# Side-chain swaps in a minibinder against a cyclophilin-like protein

The target is a cyclophilin-like domain-containing protein from the Terrabacteria group, possibly a single domain of it.

Target sequence: MMEANSIKIQVGSHILTATLVENSSAAALKEALTENPITINMRDYDSMEKVGSLGINLPRNDEQITTEAGDIILFQGSAFVIYYAPNSWNFTRLGKIDNVTAAELKEILGDGNVTVTLSLAQE

Starting minibinder, 84 residues: MKKRKEYLAFMDKLRELMAKGKTLKEKSKIMEKFVEKNLLKVYYYSDLFEDKEVRKELRKRFGKSASRVIYYQEEKVEEYKASQ

Computed backbone of the complex, before any changes:
Amino acid sequence: MMEANSIKIQVGSHILTATLVENSSAAALKEALTENPITINMRDYDSMEKVGSLGINLPRNDEQITTEAGDIILFQGSAFVIYYAPNSWNFTRLGKIDNVTAAELKEILGDGNVTVTLSLAQE
Amino acid sequence: MKKRKEYLAFMDKLRELMAKGKTLKEKSKIMEKFVEKNLLKVYYYSDLFEDKEVRKELRKRFGKSASRVIYYQEEKVEEYKASQ
């Protein structure tokens, strides 16, 4: 059995693994990543989240969600969001970063803008 | 200065409309409709999106939801500019 629904998130020298949920949004993200990695220039909002455009539109599965540290969110079909604090809104859940505390994630992502690269969880 | 006050009054209208929504889903849809119906005005104010005082005032009005409100405006402005 493969590592079911996982992706890598590379931030500088750090490589994070995220476990995706089973929905059409996460499936479409994985499909896009089979073609190419996706690099996202992310901005920080209120020291609670990093957000940037995927450059593509994915299906939306919006729900009322209160986030936790490590949650990865699709906003409005095209924005990839990494949360490291709680926020509540009408979001599409993509998954959650494995084995990371809020403090560790905040340190890895740093202050302000950050560039991340999404890829399939494989060598 | 005057442009900031105008924008914040414009956002007060949005806040009042969003207050009528009973769920986050309803509030999100109200926000989306408002921004889309007023896109040219949103674009006119877009130079204020990075203004620190405006960001503070939006946080007072919308709380943590301010990030979603301003990001949606930014996204729609970028979409509009790309279509020109």
């Amino acid at each position: 059995m493969m590592e079911a629904n996982s992706i890598k998130i590379q931030v500088g020298s750090h490589i994070l693994t995220a476990t995706l949920v089973e929905n059409s949004s996460a499936a479409a993200l994985k499909e896009a990543l089979t073609e190419n990695p996706i690099t996202i220039n992310m901005r920080d909002y209120d020291s609670m989240e990093k957000v940037g455009s995927l450059g593509i539109n994915l299906p939306r599965n919006d729900e009322q969600i209160t986030t936790e540290a490590g949650d990865i969110i699709l906003f409005q079909g095209s924005a990839f969001v990494i949360y490291y604090a709680p926020n509540s809104w009408n979001f599409t859940r993509l998954g959650k970063i494995d084995n990371v505390t809020a403090a560790e994630l905040k340190e890895i992502l740093g202050d302000g803008n950050v560039t991340v690269t999404l890829s399939l969880a494989q060598e | 200065m005057k442009k900031r006050k105008e924008y914040l009054a414009f956002m007060d209208k949005l806040r009042e409309l969003m207050a009528k929504g009973k769920t986050l889903k309803e509030k999100s849809k109200i926000m989306e409709k408002f921004v889309e119906k007023n896109l040219l005005k949103v674009y006119y104010y877009s130079d204020l999106f990075e203004d620190k005082e405006v960001r503070k005032e939006l946080r007072k009005r919308f709380g943590k939801s301010a990030s979603r409100v301003i990001y949606y405006q930014e996204e729609k402005v970028e979409e509009y500019k790309a279509s020109q």

The site lies mostly on the target's strands. It offers aromatic side chains (Tyr45, Phe75, Trp89, Phe91) among charged and polar ones (Arg43, Asp46, Glu49, Arg60, Gln64, Gln76, Asn90). The binder meets it mainly with helices 2 and 4.

Each trial makes one swap in the template, meaning the best design so far. All structures and binding changes here are computed predictions, not experimental observations.

## Trial 1: Leu24Tyr

Leu24, on binder helix 2, lies against target Gln64, Ser88 and Trp89, and its backbone hydrogen-bonds to Gln64. With tyrosine, predicted affinity increases greatly, and the variant becomes the template.

Tyr24 keeps those contacts and reaches target Asn90. Binder Lys27 now meets target Trp89, while binder Ser28 leaves Asn90. The broad ring probably covers this patch better than leucine does.

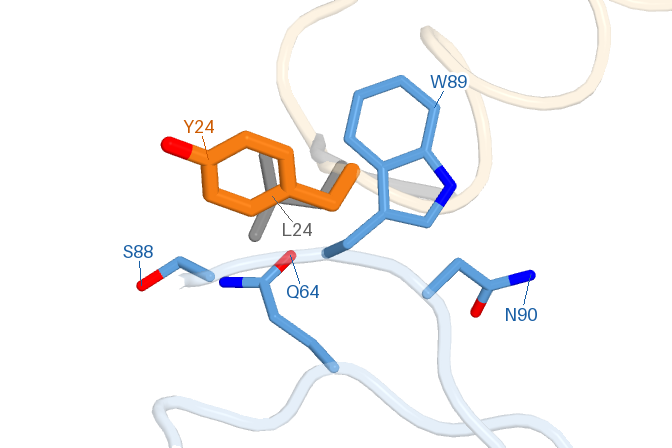
Leu24Tyr, with the old side chain gray, the new one orange, and target Gln64, Ser88, Trp89 and Asn90 blue. The close-ups each come from a single predicted structure, whose polar contacts are dashed; the description keeps to bonds found in a majority of the models.

## Trial 2: Glu50Asp

Glu50, in a binder loop, forms a salt bridge with target Arg43. Shortening it leaves computed binding about the same, so the template stays. Aspartate makes the same bridge, suggesting that either length serves.

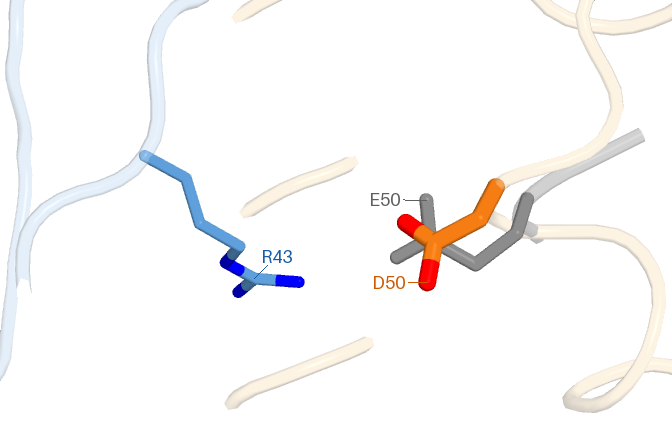
Glu50Asp beside target Arg43.

## Trial 3: Ser28Glu

Ser28, on binder helix 2, touches only target Trp89. The modelled interaction gets stronger with glutamate, and the swap is carried forward.

Glu28 forms a salt bridge with target Arg60 and hydrogen-bonds to Gln76, Trp89 and Asn90. These gains apparently outweigh the nearby negative charge of target Asp62. Elsewhere, target Arg43 trades its bridge with binder Glu50 for one with binder Glu75, which loses its hydrogen bond to target Ser78.

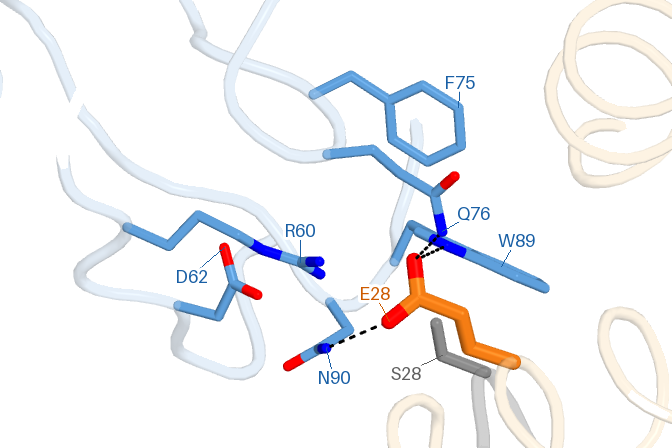
Ser28Glu among target Arg60, Asp62, Gln76, Trp89 and Asn90.

## Trial 4: Glu50Gly

Binder Glu50 now only grazes target Arg43. Glycine is about level by the score and is not adopted. It makes no lasting target contact, but there was probably little to lose.

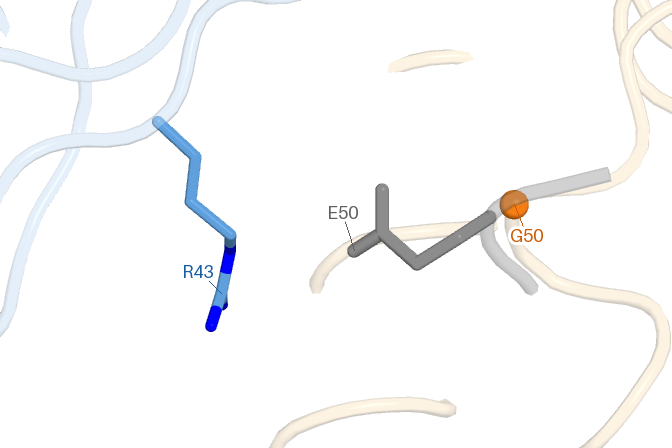
Glu50Gly near target Arg43.

## Trial 5: Arg59His

Arg59, on binder helix 3, rests against target Asp46 in a salt bridge. Predicted affinity hardly moves with histidine, and the template keeps arginine. His59 hydrogen-bonds to the same aspartate, which may compensate for the lost bridge.

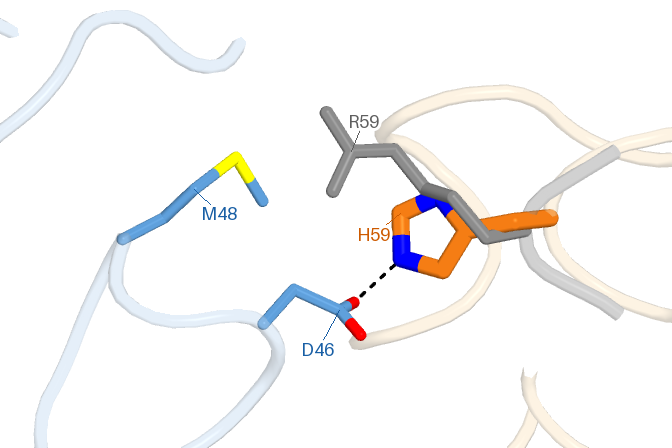
Arg59His with target Asp46 and Met48.

## Trial 6: Glu28Val

Binder Glu28 links target Arg60, Gln76, Trp89 and Asn90. With valine, computed binding goes down steeply, and the swap is rejected.

The variant cannot be placed reliably on the target, so its contacts are unknown. A short, branched, nonpolar side chain can supply neither a salt bridge nor hydrogen bonds, which is a likely cause.

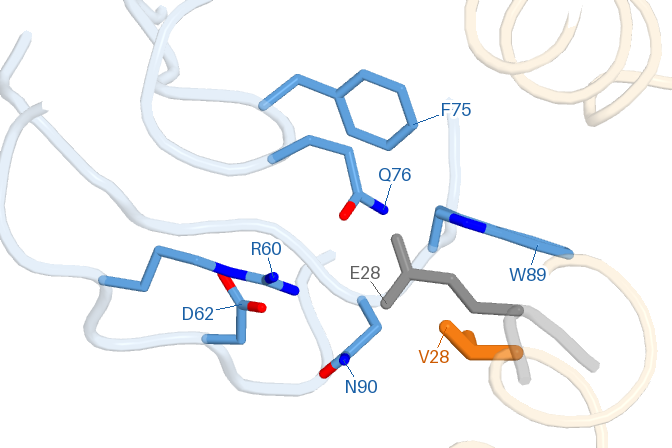
Glu28Val with target Arg60, Gln76, Trp89 and Asn90.

## Trial 7: Tyr24Ala

Binder Tyr24 covers target Gln64, Ser88, Trp89 and Asn90. Trimming it to alanine is expected to hurt, so tyrosine stays.

Ala24 loses Ser88 but keeps the other contacts, including the backbone hydrogen bond. Merely reaching Asn90 therefore seems insufficient. Since both leucine and alanine trail tyrosine, the advantage probably lies in the ring's flat surface.

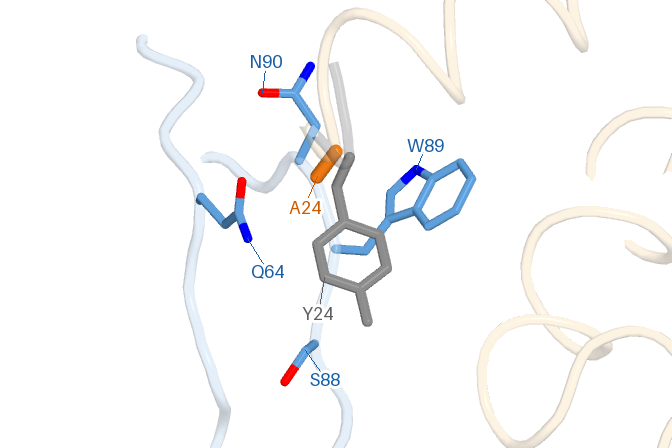
Tyr24Ala against target Gln64, Ser88, Trp89 and Asn90.

## Trial 8: Glu28Asn

Binder Glu28 pairs its charge with target Arg60 and hydrogen-bonds to Gln76, Trp89 and Asn90. The shorter, neutral asparagine is inferior by the score, and the template is unchanged.

Asn28 still bonds to Gln76 and Trp89 but loses Arg60 and Asn90, while binder Arg68 gains a hydrogen bond to target Tyr83. Taken with serine and valine, this suggests that the position needs reach and negative charge as well as polarity.

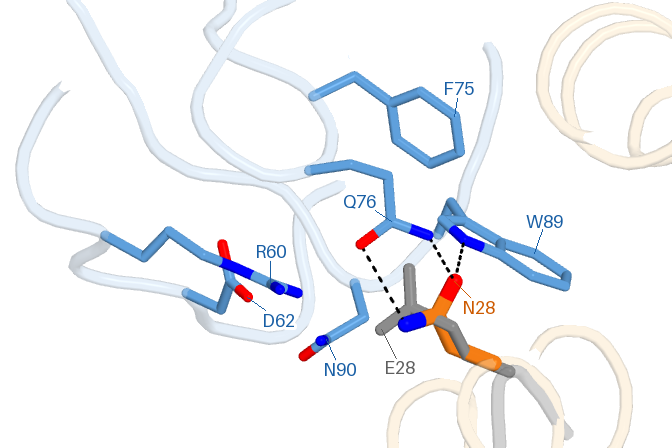
Glu28Asn among target Arg60, Gln76, Trp89 and Asn90.

## Trial 9: Leu40Gly

Leu40, on binder helix 2, has no persistent contact with the target. The modelled interaction is about as strong with glycine, which is not kept. Gly40 makes no contact either, and glycine's tendency to loosen helices has no evident cost here.

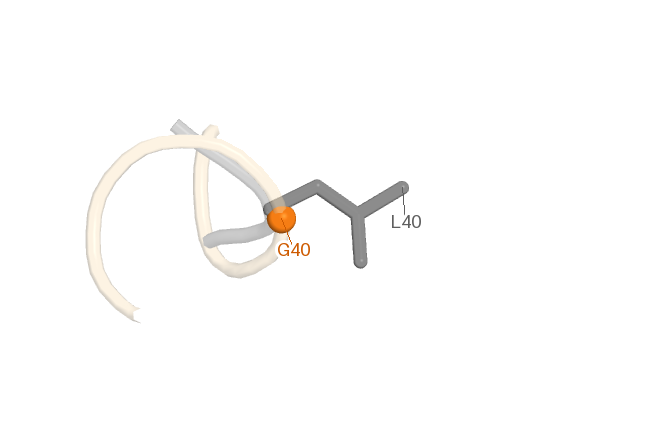
Leu40Gly, with no target residue close enough to draw.

## Trial 10: Arg55Pro

Arg55, on binder helix 3, leans on target Tyr45. Proline leaves predicted affinity essentially unchanged, so arginine remains.

Pro55 gives up that contact. Among other shifts, the backbone of binder Lys64 loses a hydrogen bond to target Asn87. Neither interaction appears essential.

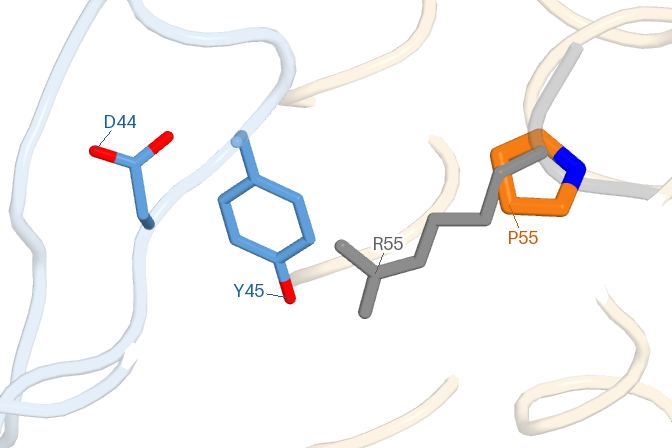
Arg55Pro near target Asp44 and Tyr45.

## Trial 11: Lys13Glu

Lys13, on binder helix 1, does not engage the target. Computed binding holds steady when its charge is reversed, and the template stands. Glu13 also finds no partner, probably because it is too far from the site.

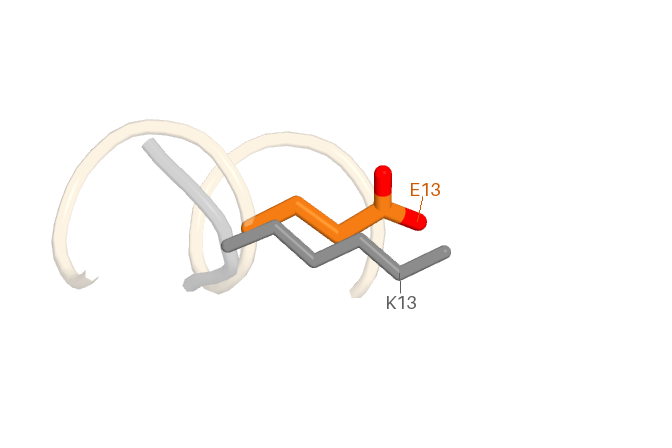
Lys13Glu, with no target residue within drawing range.

## Trial 12: Arg68Leu

Arg68, on binder helix 4, forms a salt bridge with target Glu49 and lies against Phe75, Trp89 and Phe91. The modelled interaction gets much weaker with leucine, and the swap is discarded.

No dependable bound arrangement emerges for this variant. Arginine plausibly suits the spot because its long chain and flat, charged tip can both lie against rings and reach an acid. Leucine offers only a shorter nonpolar surface.

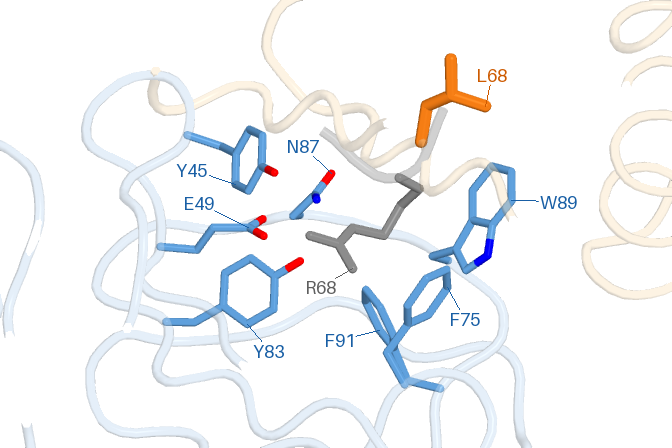
Arg68Leu laid onto the earlier design's pose, with target Glu49, Phe75, Trp89 and Phe91.

## Trial 13: Ser67Ala

Ser67, on binder helix 4, touches target Tyr45 and hydrogen-bonds to Glu49 and Asn87. Alanine is expected neither to help nor to hurt, and serine is retained.

Ala67 keeps only the Tyr45 contact, and binder Lys64 loses its backbone bond to target Asn87. The lost bonds may be worth little, or alanine's preference for helices may offset them.

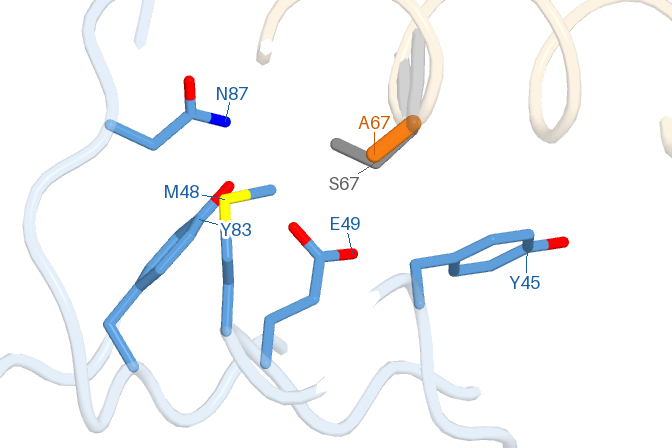
Ser67Ala with target Tyr45, Glu49 and Asn87.

## Trial 14: Glu50Gln

In the template, loop residue Glu50 is just within reach of target Arg43. Removing its charge makes no real difference to predicted affinity, and the swap is set aside. Gln50 has no stable target contact, consistent with a peripheral position.

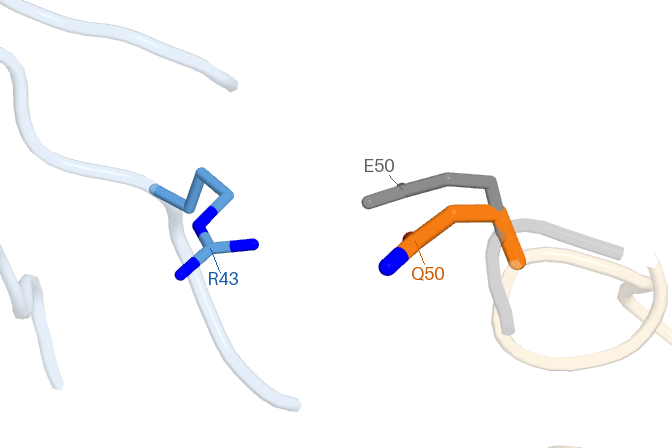
Glu50Gln near target Arg43.

## Trial 15: Lys76Met

Lys76 sits on binder helix 4 without a regular partner on the target. Methionine roughly ties with it by the score, so the template stays. Met76 is likewise unengaged, and a new close contact between binder Glu28 and target Gln76 brings no apparent benefit.

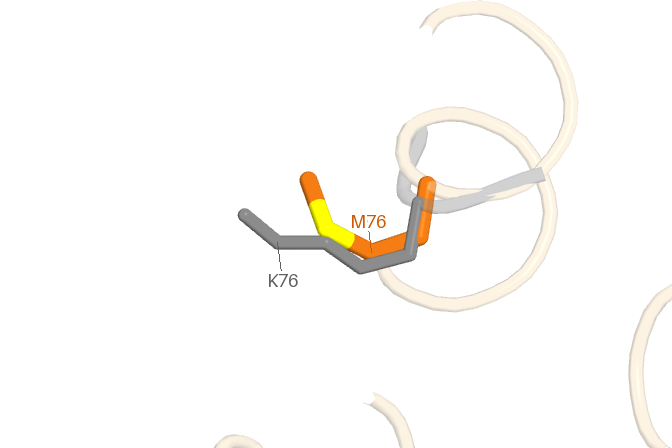
Lys76Met, with no target residue near enough to show.

## Trial 16: Glu75Ile

Glu75, on binder helix 4, forms a salt bridge with target Arg43. Computed binding goes up with isoleucine, and this variant becomes the template.

Ile75 settles against target Phe75 and Gln76. Binder Glu50 regains its bridge to target Arg43, although binder Arg55 now brings a like charge near that arginine. Binder Tyr71 leaves Arg43 and hydrogen-bonds to the backbone of target Ser53. Nonpolar contact with the phenylalanine ring is a likely source of the gain, though the rearrangements may contribute.

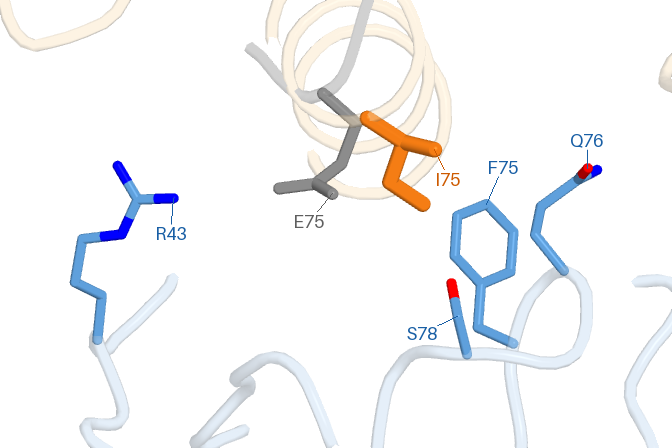
Glu75Ile among target Arg43, Phe75, Gln76 and Ser78.

## Trial 17: Phe10Leu

Phe10, on binder helix 1, lies outside the interface. Leucine scarcely alters the modelled interaction and is not carried forward. It too stays clear of the target, which probably explains the tolerance.

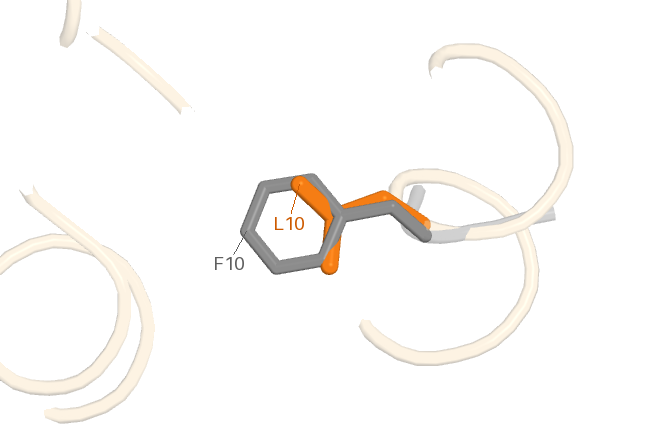
Phe10Leu, with no target residue close enough to appear.

## Trial 18: Glu74Gln

Glu74, on binder helix 4, has a salt bridge to target Arg43 and a hydrogen bond to Tyr45. Predicted affinity is similar with glutamine, and the template keeps glutamate.

Gln74 loses those bonds but rests against Arg43 and hydrogen-bonds to it. Binder Arg55 is also no longer close to that positive charge, so gains and losses may cancel.

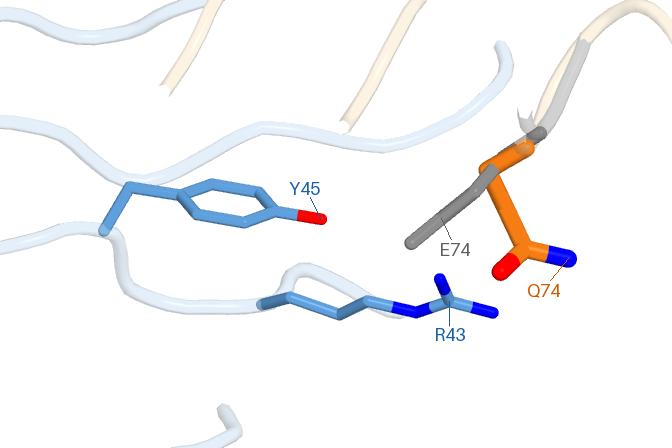
Glu74Gln beside target Arg43 and Tyr45.

## Trial 19: Lys64Tyr

Lys64, on binder helix 4, lies along target Met48 and hydrogen-bonds to the backbone of target Pro86. Its own backbone bonds to target Asn87. With tyrosine, predicted affinity decreases sharply, so lysine stays.

Tyr64 touches Met48 and Asn87 but makes neither hydrogen bond. Farther away, binder Glu50 loses target Arg43 and binder Tyr71 loses target Ser53, while some contacts form elsewhere. The Asn87 bond disappears without evident cost in trials 10 and 13, so the missing Pro86 bond or the ring's bulk is the likelier cause.

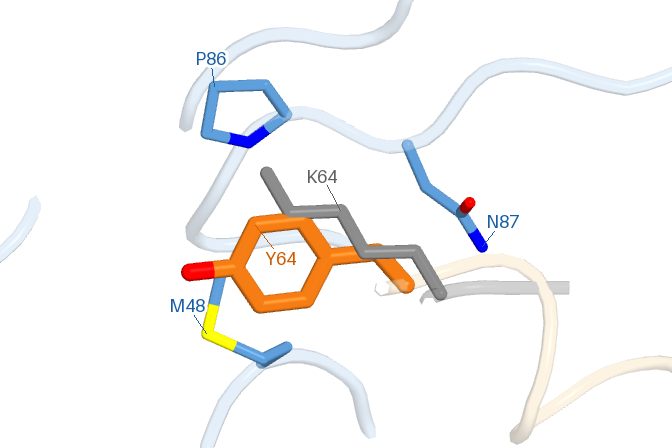
Lys64Tyr with target Met48, Pro86 and Asn87.

## The final design: Leu24Tyr, Ser28Glu and Glu75Ile

The best design overall carries these three swaps and is far superior to the start by the score. Its interface is predicted with confidence.

Final sequence: MKKRKEYLAFMDKLRELMAKGKTYKEKEKIMEKFVEKNLLKVYYYSDLFEDKEVRKELRKRFGKSASRVIYYQEIKVEEYKASQ

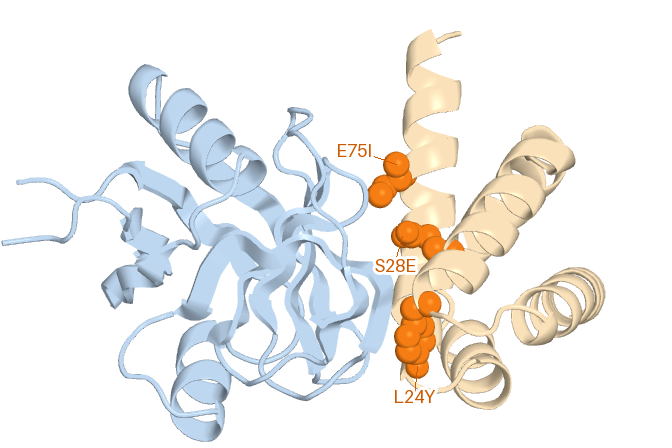
The whole final complex, with the target pale blue, the binder pale orange, and the side chains changed by Leu24Tyr, Ser28Glu and Glu75Ile as orange spheres.

## What this target wants from a binder

On binder helix 2, the predictions favor tyrosine at position 24, spread over target Gln64, Ser88, Trp89 and Asn90. At position 28 they favor glutamate, a long acidic side chain that reaches target Arg60 while hydrogen-bonding to Gln76, Trp89 and Asn90.

On helix 4, they favor a slender hydrogen-bond donor, lysine, at position 64 for the backbone of target Pro86. Position 68 does best with arginine, between target Glu49 and the aromatic cluster, and position 75 with nonpolar isoleucine against target Phe75. Binder Met18, Met31 and Tyr71 also meet the target's rings, but their importance is untested.

The predictions argue against leucine or alanine at 24, short or neutral residues at 28, tyrosine at 64 and leucine at 68. The swaps tried at binder positions 50, 55, 59, 67 and 74 change little, as do those away from the interface. Charge seems to matter most where the same side chain also lies against target Trp89, while the salt bridges to target Arg43 and Asp46 appear replaceable.